# Designing a minibinder against a reactive intermediate/imine deaminase

A proline sits within a surface helix of the target, with a glutamate beside it and valines a turn further on. This helix and its neighboring residues form the site studied here, on a reactive intermediate/imine deaminase from Actinomycetes. The binder is a helical miniprotein of 63 residues. All structures are computed rather than measured, so read every effect on binding as a prediction.

Target sequence: MIEEIATKNIAPLEVPLTHVVRAGDFVYLSGQIAVRADGTLVTNDFAAETRAVLDNIKAGVEAAGGTLADVSKTTVFLLNATLFEPMNVVYREYFSKPFPARSTIVAPLSNPDLRIEIEAVAYIPRNG

Starting binder: VFRFTEKFYKNALEIVKEAEKVLRETKDPKEQFERIKEIFKKYGLDEEYSDENIKEYYEAFKR

Computed backbone of the complex, before any changes:
């Protein structure tokens, strides 16, 4: 049975997804996009877009009682390949060794105004 | 295939921000490409990247 984790610091969405779910010791975050907690879309500044996405990942893991150090896997979706190293520069501001396992994929996003989306899995044992 | 160098990495956020500005300020692809080359020259990247490499960057960046 999965458990919904309430998130105060991630903008709510009216679509059939949950931002953060727990299944046993694992916490799954839906793909996060460049939207601030107040619902403002961040565009036309890729560094700010990436920070907004990673701030949402951070907020999601914290809502589950963890930190970014508990993130074990990320999947990064980029609109195009030129964004890979700019993404890495920002990503290093949020993660340190040991880094999460990661896949990075170039693909169009579901919203044409977006250039980056990141989903994550965290390992946060309950009474560990 | 566009390769990232250490010098590119060190300037990556500045390059992307300046490239975004170029795409906002002009719609002419020829002018866009020439201004992207000027960005690469500004960061000393024209020594590491040929015009063909920079064109590959531009075409990927503009989607």
């Amino acid at each position: 049975m999965i458990e919904e984790i309430a998130t105060k610091n991630i903008a709510p969405l009216e679509v059939p997804l949950t931002h953060v779910v727990r299944a046993g010791d694992f916490v799954y975050l839906s793909g996060q996009i460049a939207v601030r907690a107040d619902g403002t879309l961040v565009t036309n500044d890729f560094a700010a877009e990436t920070r907004a996405v990673l701030d949402n990942i951070k907020a999601g893991v914290e809502a589950a009682g963890g930190t970014l150090a508990d993130v074990s896997k990320t999947t990064v979706f980029l609109l195009n390949a030129t964004l890979f190293e700019p993404m890495n520069v920002v990503y290093r501001e949020y993660f340190s060794k040991p880094f999460p396992a990661r896949s990075t994929i170039v693909a169009p996003l579901s919203n044409p105004d977006l250039r980056i989306e990141i989903e994550a899995v965290a390992y946060i044992p309950r009474n560990g | 295939v566009f390769r990232f160098t250490e010098k590119f990495y060190k300037n990556a956020l500045e390059i992307v921000k300046e490239a975004e500005k170029v795409l906002r300020e002009t719609k002419d692809p020829k002018e866009q490409f020439e201004r992207i080359k000027e960005i690469f020259k500004k960061y000393g990247l024209d020594e590491e990247y040929s015009d063909e490499n920079i064109k590959e960057y531009y075409e990927a960046f503009k989607r």

In the starting model, the binder's first helix lays F8, Y9, A12, L13 and V16 across the surface around target E85, P86 and V89, while binder E20 lies near target D45 and R115. Binder F4, in the opening loop, and Y57, A60 and F61, in the third helix, gather around target N80 and T82. Each variant is made from the best design so far and compared with it.

Variant 1. V1G+A60Q alters both ends of the binder. V1 has no steady target contact, and A60 makes a backbone hydrogen bond to target N80. The predicted binding call is a gain, and both mutations are carried forward. Q60 keeps the hydrogen bond and G1 makes no lasting contact, so the contacts neither explain the gain nor show which mutation supplies it.

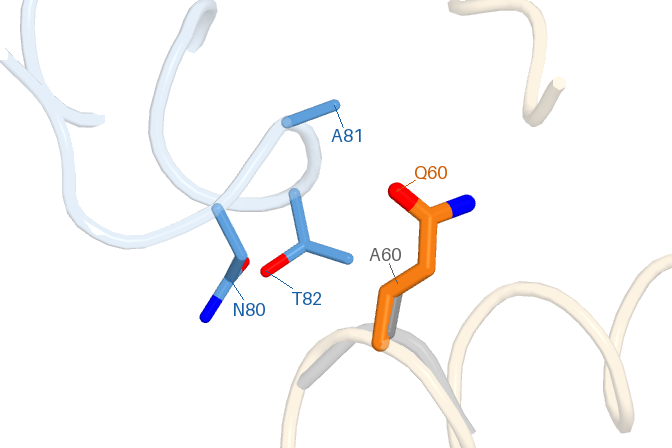
Binder A60Q beside target N80, A81 and T82, with the old side chain gray, the new one orange and target residues blue. Each close-up shows one of several predicted models, with close polar atoms joined by dashes; the text goes by what most predictions agree on, which may be fewer bonds.

Variant 2. A12V+L13Q changes neighbors in the binder's first helix. A12 rests against target E85 and P86, and L13 against A47, P86, V89 and V90. As a result of the pair, predicted affinity falls sharply, and the variant is dropped. The model finds no reliable placement for the binder. Branched valine may crowd the target helix, or glutamine's polar amide may suit the nonpolar patch poorly; this variant cannot separate the two.

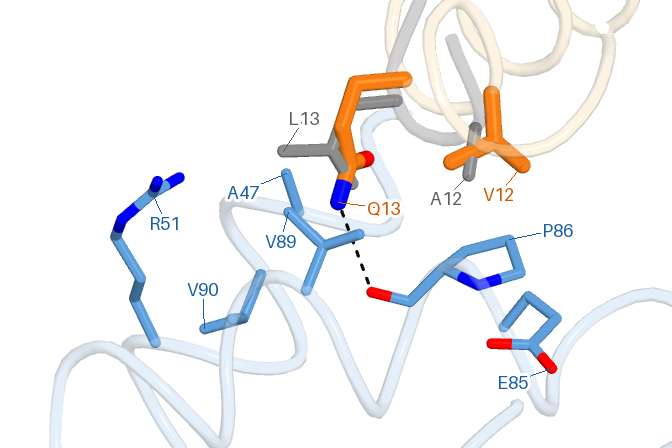
Binder A12V+L13Q with target A47, E85, P86, V89 and V90.

Variant 3. F61M replaces a ring in the third helix that lies against target T82 and L83 in the best design so far. With this variant, binding is expected to decrease, so F61 stays. The binder's position becomes uncertain, leaving no new contacts to read. Methionine is hydrophobic but flexible, which suggests that the flat, rigid shape of phenylalanine matters too.

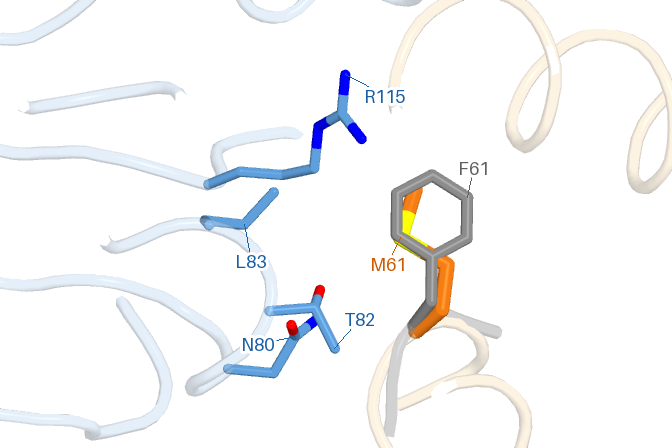
Binder F61M near target N80, T82, L83 and R115.

Variant 4. L13D puts a short acidic side chain where leucine touches target A47, P86, V89 and V90. The computed call is a large loss, and leucine is retained. No dependable bound arrangement emerges. Aspartate would have to shed water to sit on these nonpolar residues, probably with little to repay that cost.

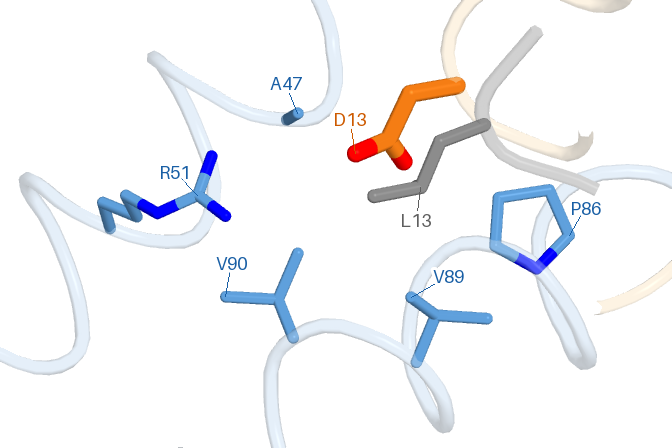
Binder L13D among target A47, R51, P86, V89 and V90.

Variant 5. A12I+V16F enlarges two side chains a turn apart in the first helix. Both original residues touch target P86, and A12 also meets E85. Modeled affinity drops steeply as a result, and neither mutation is kept. The binder has no clear position on the target. Larger groups may hold the two helices apart, although either mutation could be responsible.

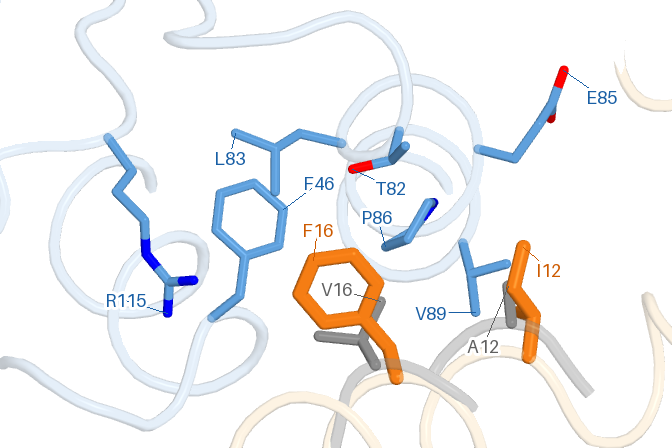
Binder A12I+V16F with target F46, L83, E85, P86 and V89.

Variant 6. L13K offers a long, positively charged side chain to leucine's partners, target A47, P86, V89 and V90. Binding is expected to fall far below that of the best design so far, which stands. The model cannot place this variant with confidence. Since aspartate fares similarly, the likely problem is the loss of a fitted hydrophobic group, whichever charge replaces it.

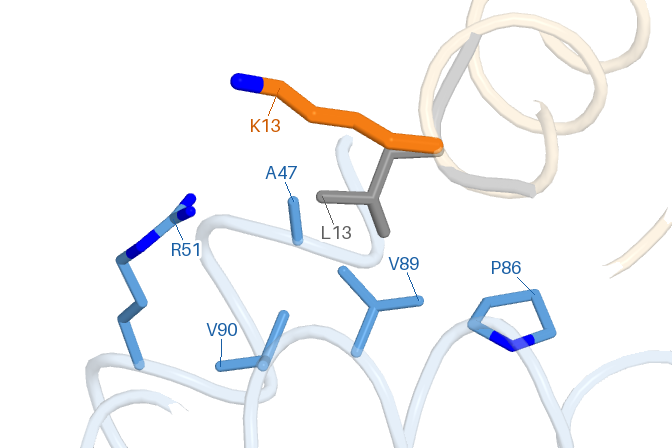
Binder L13K, laid onto the earlier design's pose, with target A47, R51, P86, V89 and V90.

Variant 7. Y9K replaces a first-helix tyrosine that lies against target E85 and V89 and hydrogen-bonds to R92. The predicted call is a large gain, and K9 joins the best design so far. Lysine keeps only the contact with E85. Its positive charge plausibly suits that acidic neighbor, although no salt bridge is seen. Notice that a design can give up a hydrogen bond and still improve.

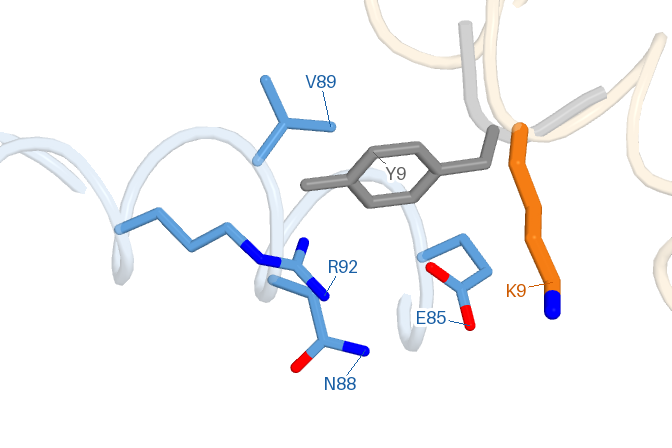
Binder Y9K facing target E85, N88, V89 and R92.

Variant 8. F4E changes the binder loop residue whose ring covers target T82, F84 and E85. As a result, computed affinity decreases, and F4 is kept. The new glutamate touches only target E85, bringing two negative charges together. Lost packing and repulsion probably both contribute, a reading consistent with the response to lysine beside the same target residue.

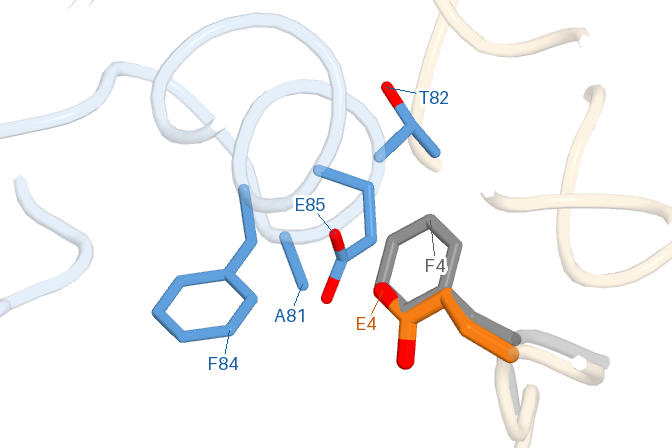
Binder F4E next to target A81, T82, F84 and E85.

Variant 9. E20W replaces a first-helix glutamate with mixed surroundings. E20 forms a salt bridge with target R115, hydrogen-bonds to the F46 backbone and touches D45, but its charge lies close to those of D45 and E49. Binding is expected to weaken, so E20 remains. Tryptophan hydrogen-bonds to target N44 and rests against N44 and R115. Elsewhere, binder V16 reaches target F46, binder R24 reaches target N44, and binder F61 trades its contact with target L83 for a backbone hydrogen bond to N80. The glutamate's polar interactions appear to be worth more than these additions, despite the nearby acids.

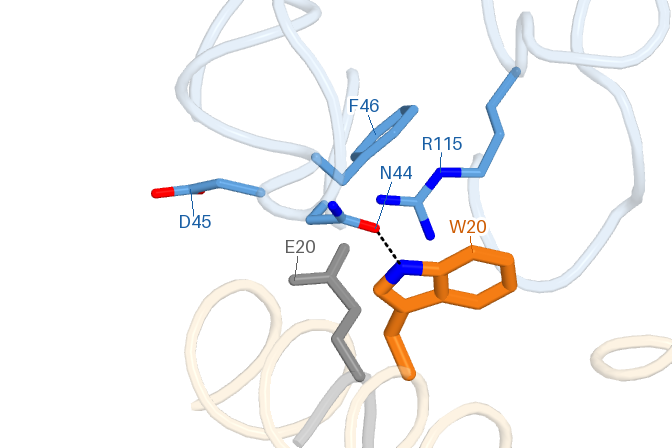
Binder E20W with target N44, D45, F46 and R115.

Variant 10. V16Y+E20Y places tyrosines on successive turns of the first helix. V16 touches target P86, while E20 engages D45, F46 and R115. The modeled call is a large loss, and the pair is discarded. No trustworthy complex is obtained. Removing the salt bridge and crowding target P86 are both plausible causes, but their shares are unknown.

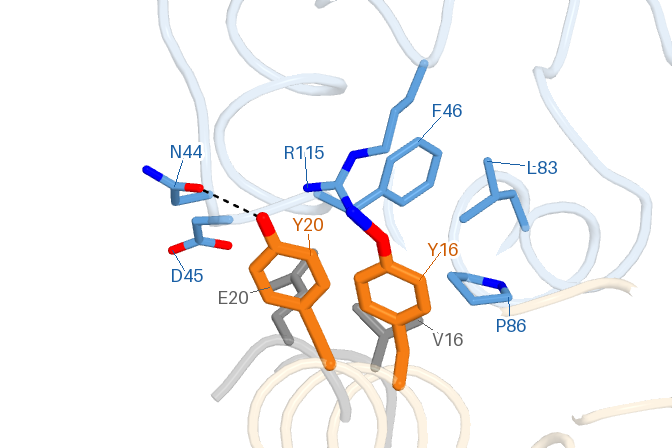
Binder V16Y+E20Y near target D45, F46, P86 and R115.

Variant 11. L13Y+R24S also changes two first-helix positions. In the best design so far, L13 sits against target P86, V89 and V90, and R24 only grazes N44. Predicted affinity decreases greatly as a result, so both original residues stay. The binding geometry is unresolved. The single mutations at position 13 make tyrosine the likelier cause, though a cost from R24S cannot be excluded.

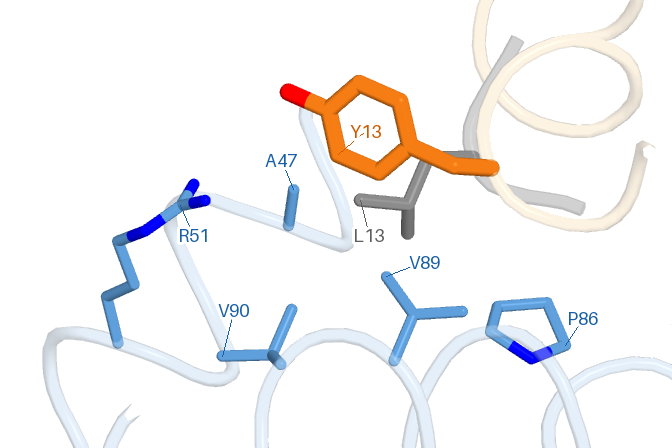
Binder L13Y beside target A47, R51, P86, V89 and V90.

Variant 12. N53E adds a negative charge at a third-helix position with no persistent target contact. Binding is expected to increase relative to the best design so far, and the mutation is carried forward. E53 also stays clear of the target, but binder Q60 now nestles against target N80. Glutamate generally favors helices more than asparagine does, so a steadier third helix is one possible, indirect explanation.

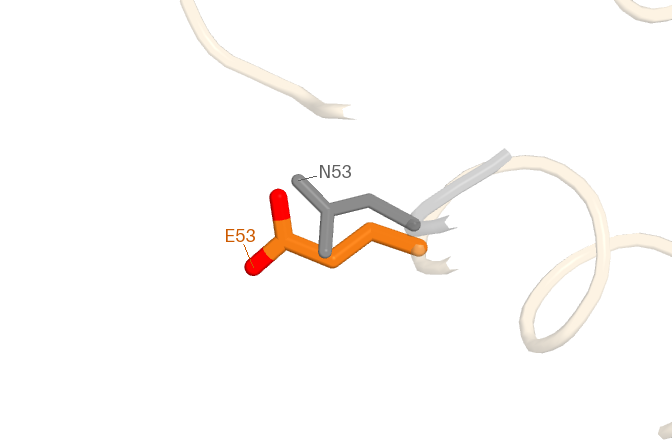
Binder N53E, with no target residue close enough to be drawn.

Variant 13. F2G+F61Y removes a ring from the binder's opening loop and adds a hydroxyl to a ring in its third helix. F2 brushes target A81, and F61 lies against T82 and L83. The predicted call is a large loss, and neither mutation is adopted. Y61 keeps its predecessor's contacts and adds a hydrogen bond to target R115. Binder F8 gains contact with target E85, and binder E20 is no longer close to target E49. However, binder F4 loses target T82, and binder Q60 loses its packing against target N80. Glycine may loosen the loop, or the hydroxyl may shift how the binder sits.

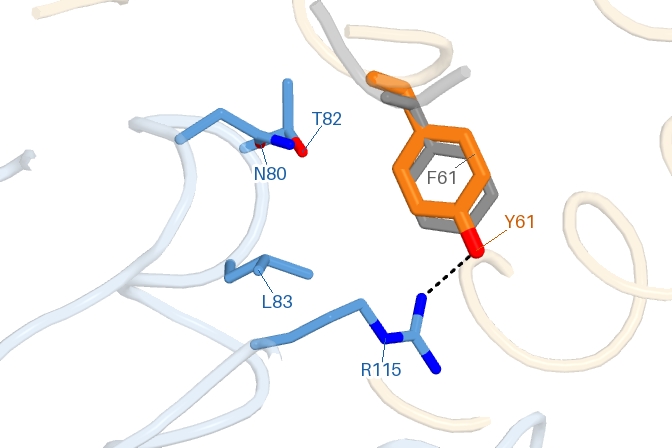
Binder F61Y with target N80, T82, L83 and R115.

Variant 14. L13H introduces an imidazole ring where leucine now contacts target A47, P86, V89 and V90. As a result, modeled affinity falls steeply, and L13 stays. Histidine reaches only V89, and binder A12 loses contact with target E85. A flat, polar ring apparently cannot cover this patch as branched, nonpolar leucine does, in keeping with the other replacements here.

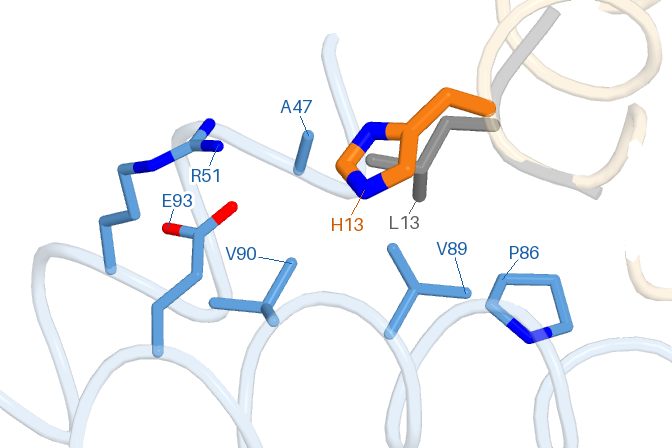
Binder L13H among target A47, P86, V89, V90 and E93.

Variant 15. A12Y+Y57H changes the first and third helices together. A12 lies against target E85 and P86, and Y57 against T82. Binding is expected to be much weaker than for the best design so far, and the pair is set aside. The model gives no convincing docked arrangement. Crowding at position 12 would fit the valine and isoleucine variants as well, but all three carry a second mutation, so this remains an inference.

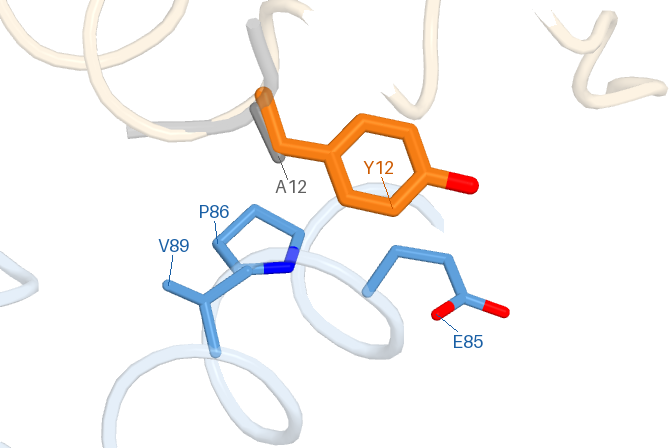
Binder A12Y opposite target E85, P86 and V89.

Variant 16. F61H puts a smaller, more polar ring in place of the one resting on target T82 and L83. The computed call is a loss, so phenylalanine is retained. Histidine only skims target N80, T82, L83 and R115. Meanwhile, binder F2 picks up target T82, and binder E20 sits farther from target E49. Taken with F61M, this suggests that the position needs both a ring's shape and a nonpolar surface.

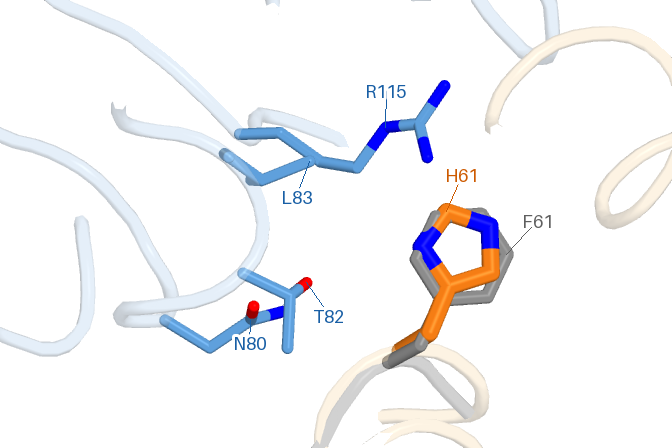
Binder F61H near target N80, T82, L83 and R115.

Variant 17. Q60Y replaces the third-helix glutamine that touches target N80 and T82 and makes a backbone hydrogen bond to N80. Predicted affinity decreases as a result, and Q60 stays. Tyrosine preserves all of these interactions, so the contacts do not explain the difference.

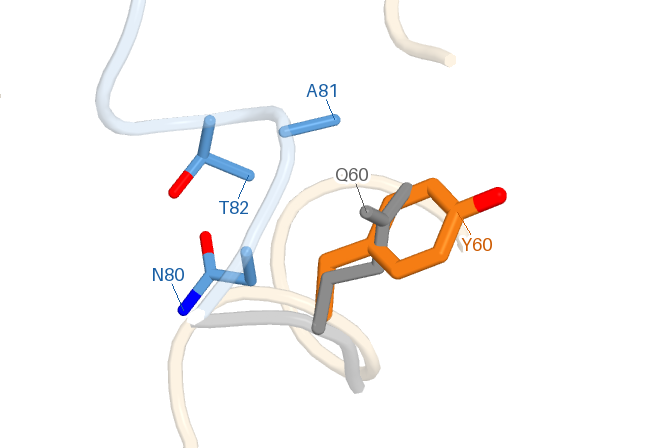
Binder Q60Y beside target N80, A81 and T82.

The best design overall is variant 12, which carries V1G+Y9K+N53E+A60Q. It is predicted to bind far better than the starting binder, and its interface is modeled with confidence.

Final binder: GFRFTEKFKKNALEIVKEAEKVLRETKDPKEQFERIKEIFKKYGLDEEYSDEEIKEYYEQFKR

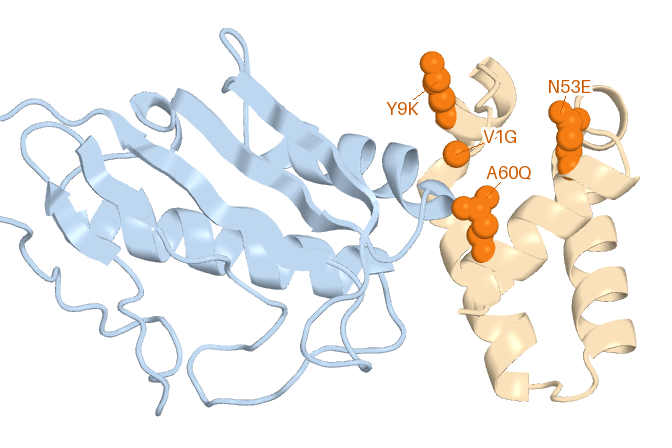
The whole final complex, with the target pale blue, the binder pale orange and side chains that differ from the start as orange spheres.

The predictions favor a binder that fits closely around target P86. The clearest preference is for leucine at binder position 13, covering target A47, P86, V89 and V90; charged and polar replacements all fare much worse. Small nonpolar residues appear to suit binder positions 12 and 16, although that evidence comes only from paired mutations. Around target T82, the models favor phenylalanine at binder positions 4 and 61, with Y57 also in contact and glutamine preferred to tyrosine at 60.

The favored charges are lysine at binder position 9, beside target E85, and glutamate at 20, paired with target R115, with glutamate at 53 apparently helping from outside the interface. The predictions argue against an acid facing target E85, polar groups on the valine patch and, more tentatively, extra bulk over target P86. They also caution against choosing a mutation just because it adds a hydrogen bond.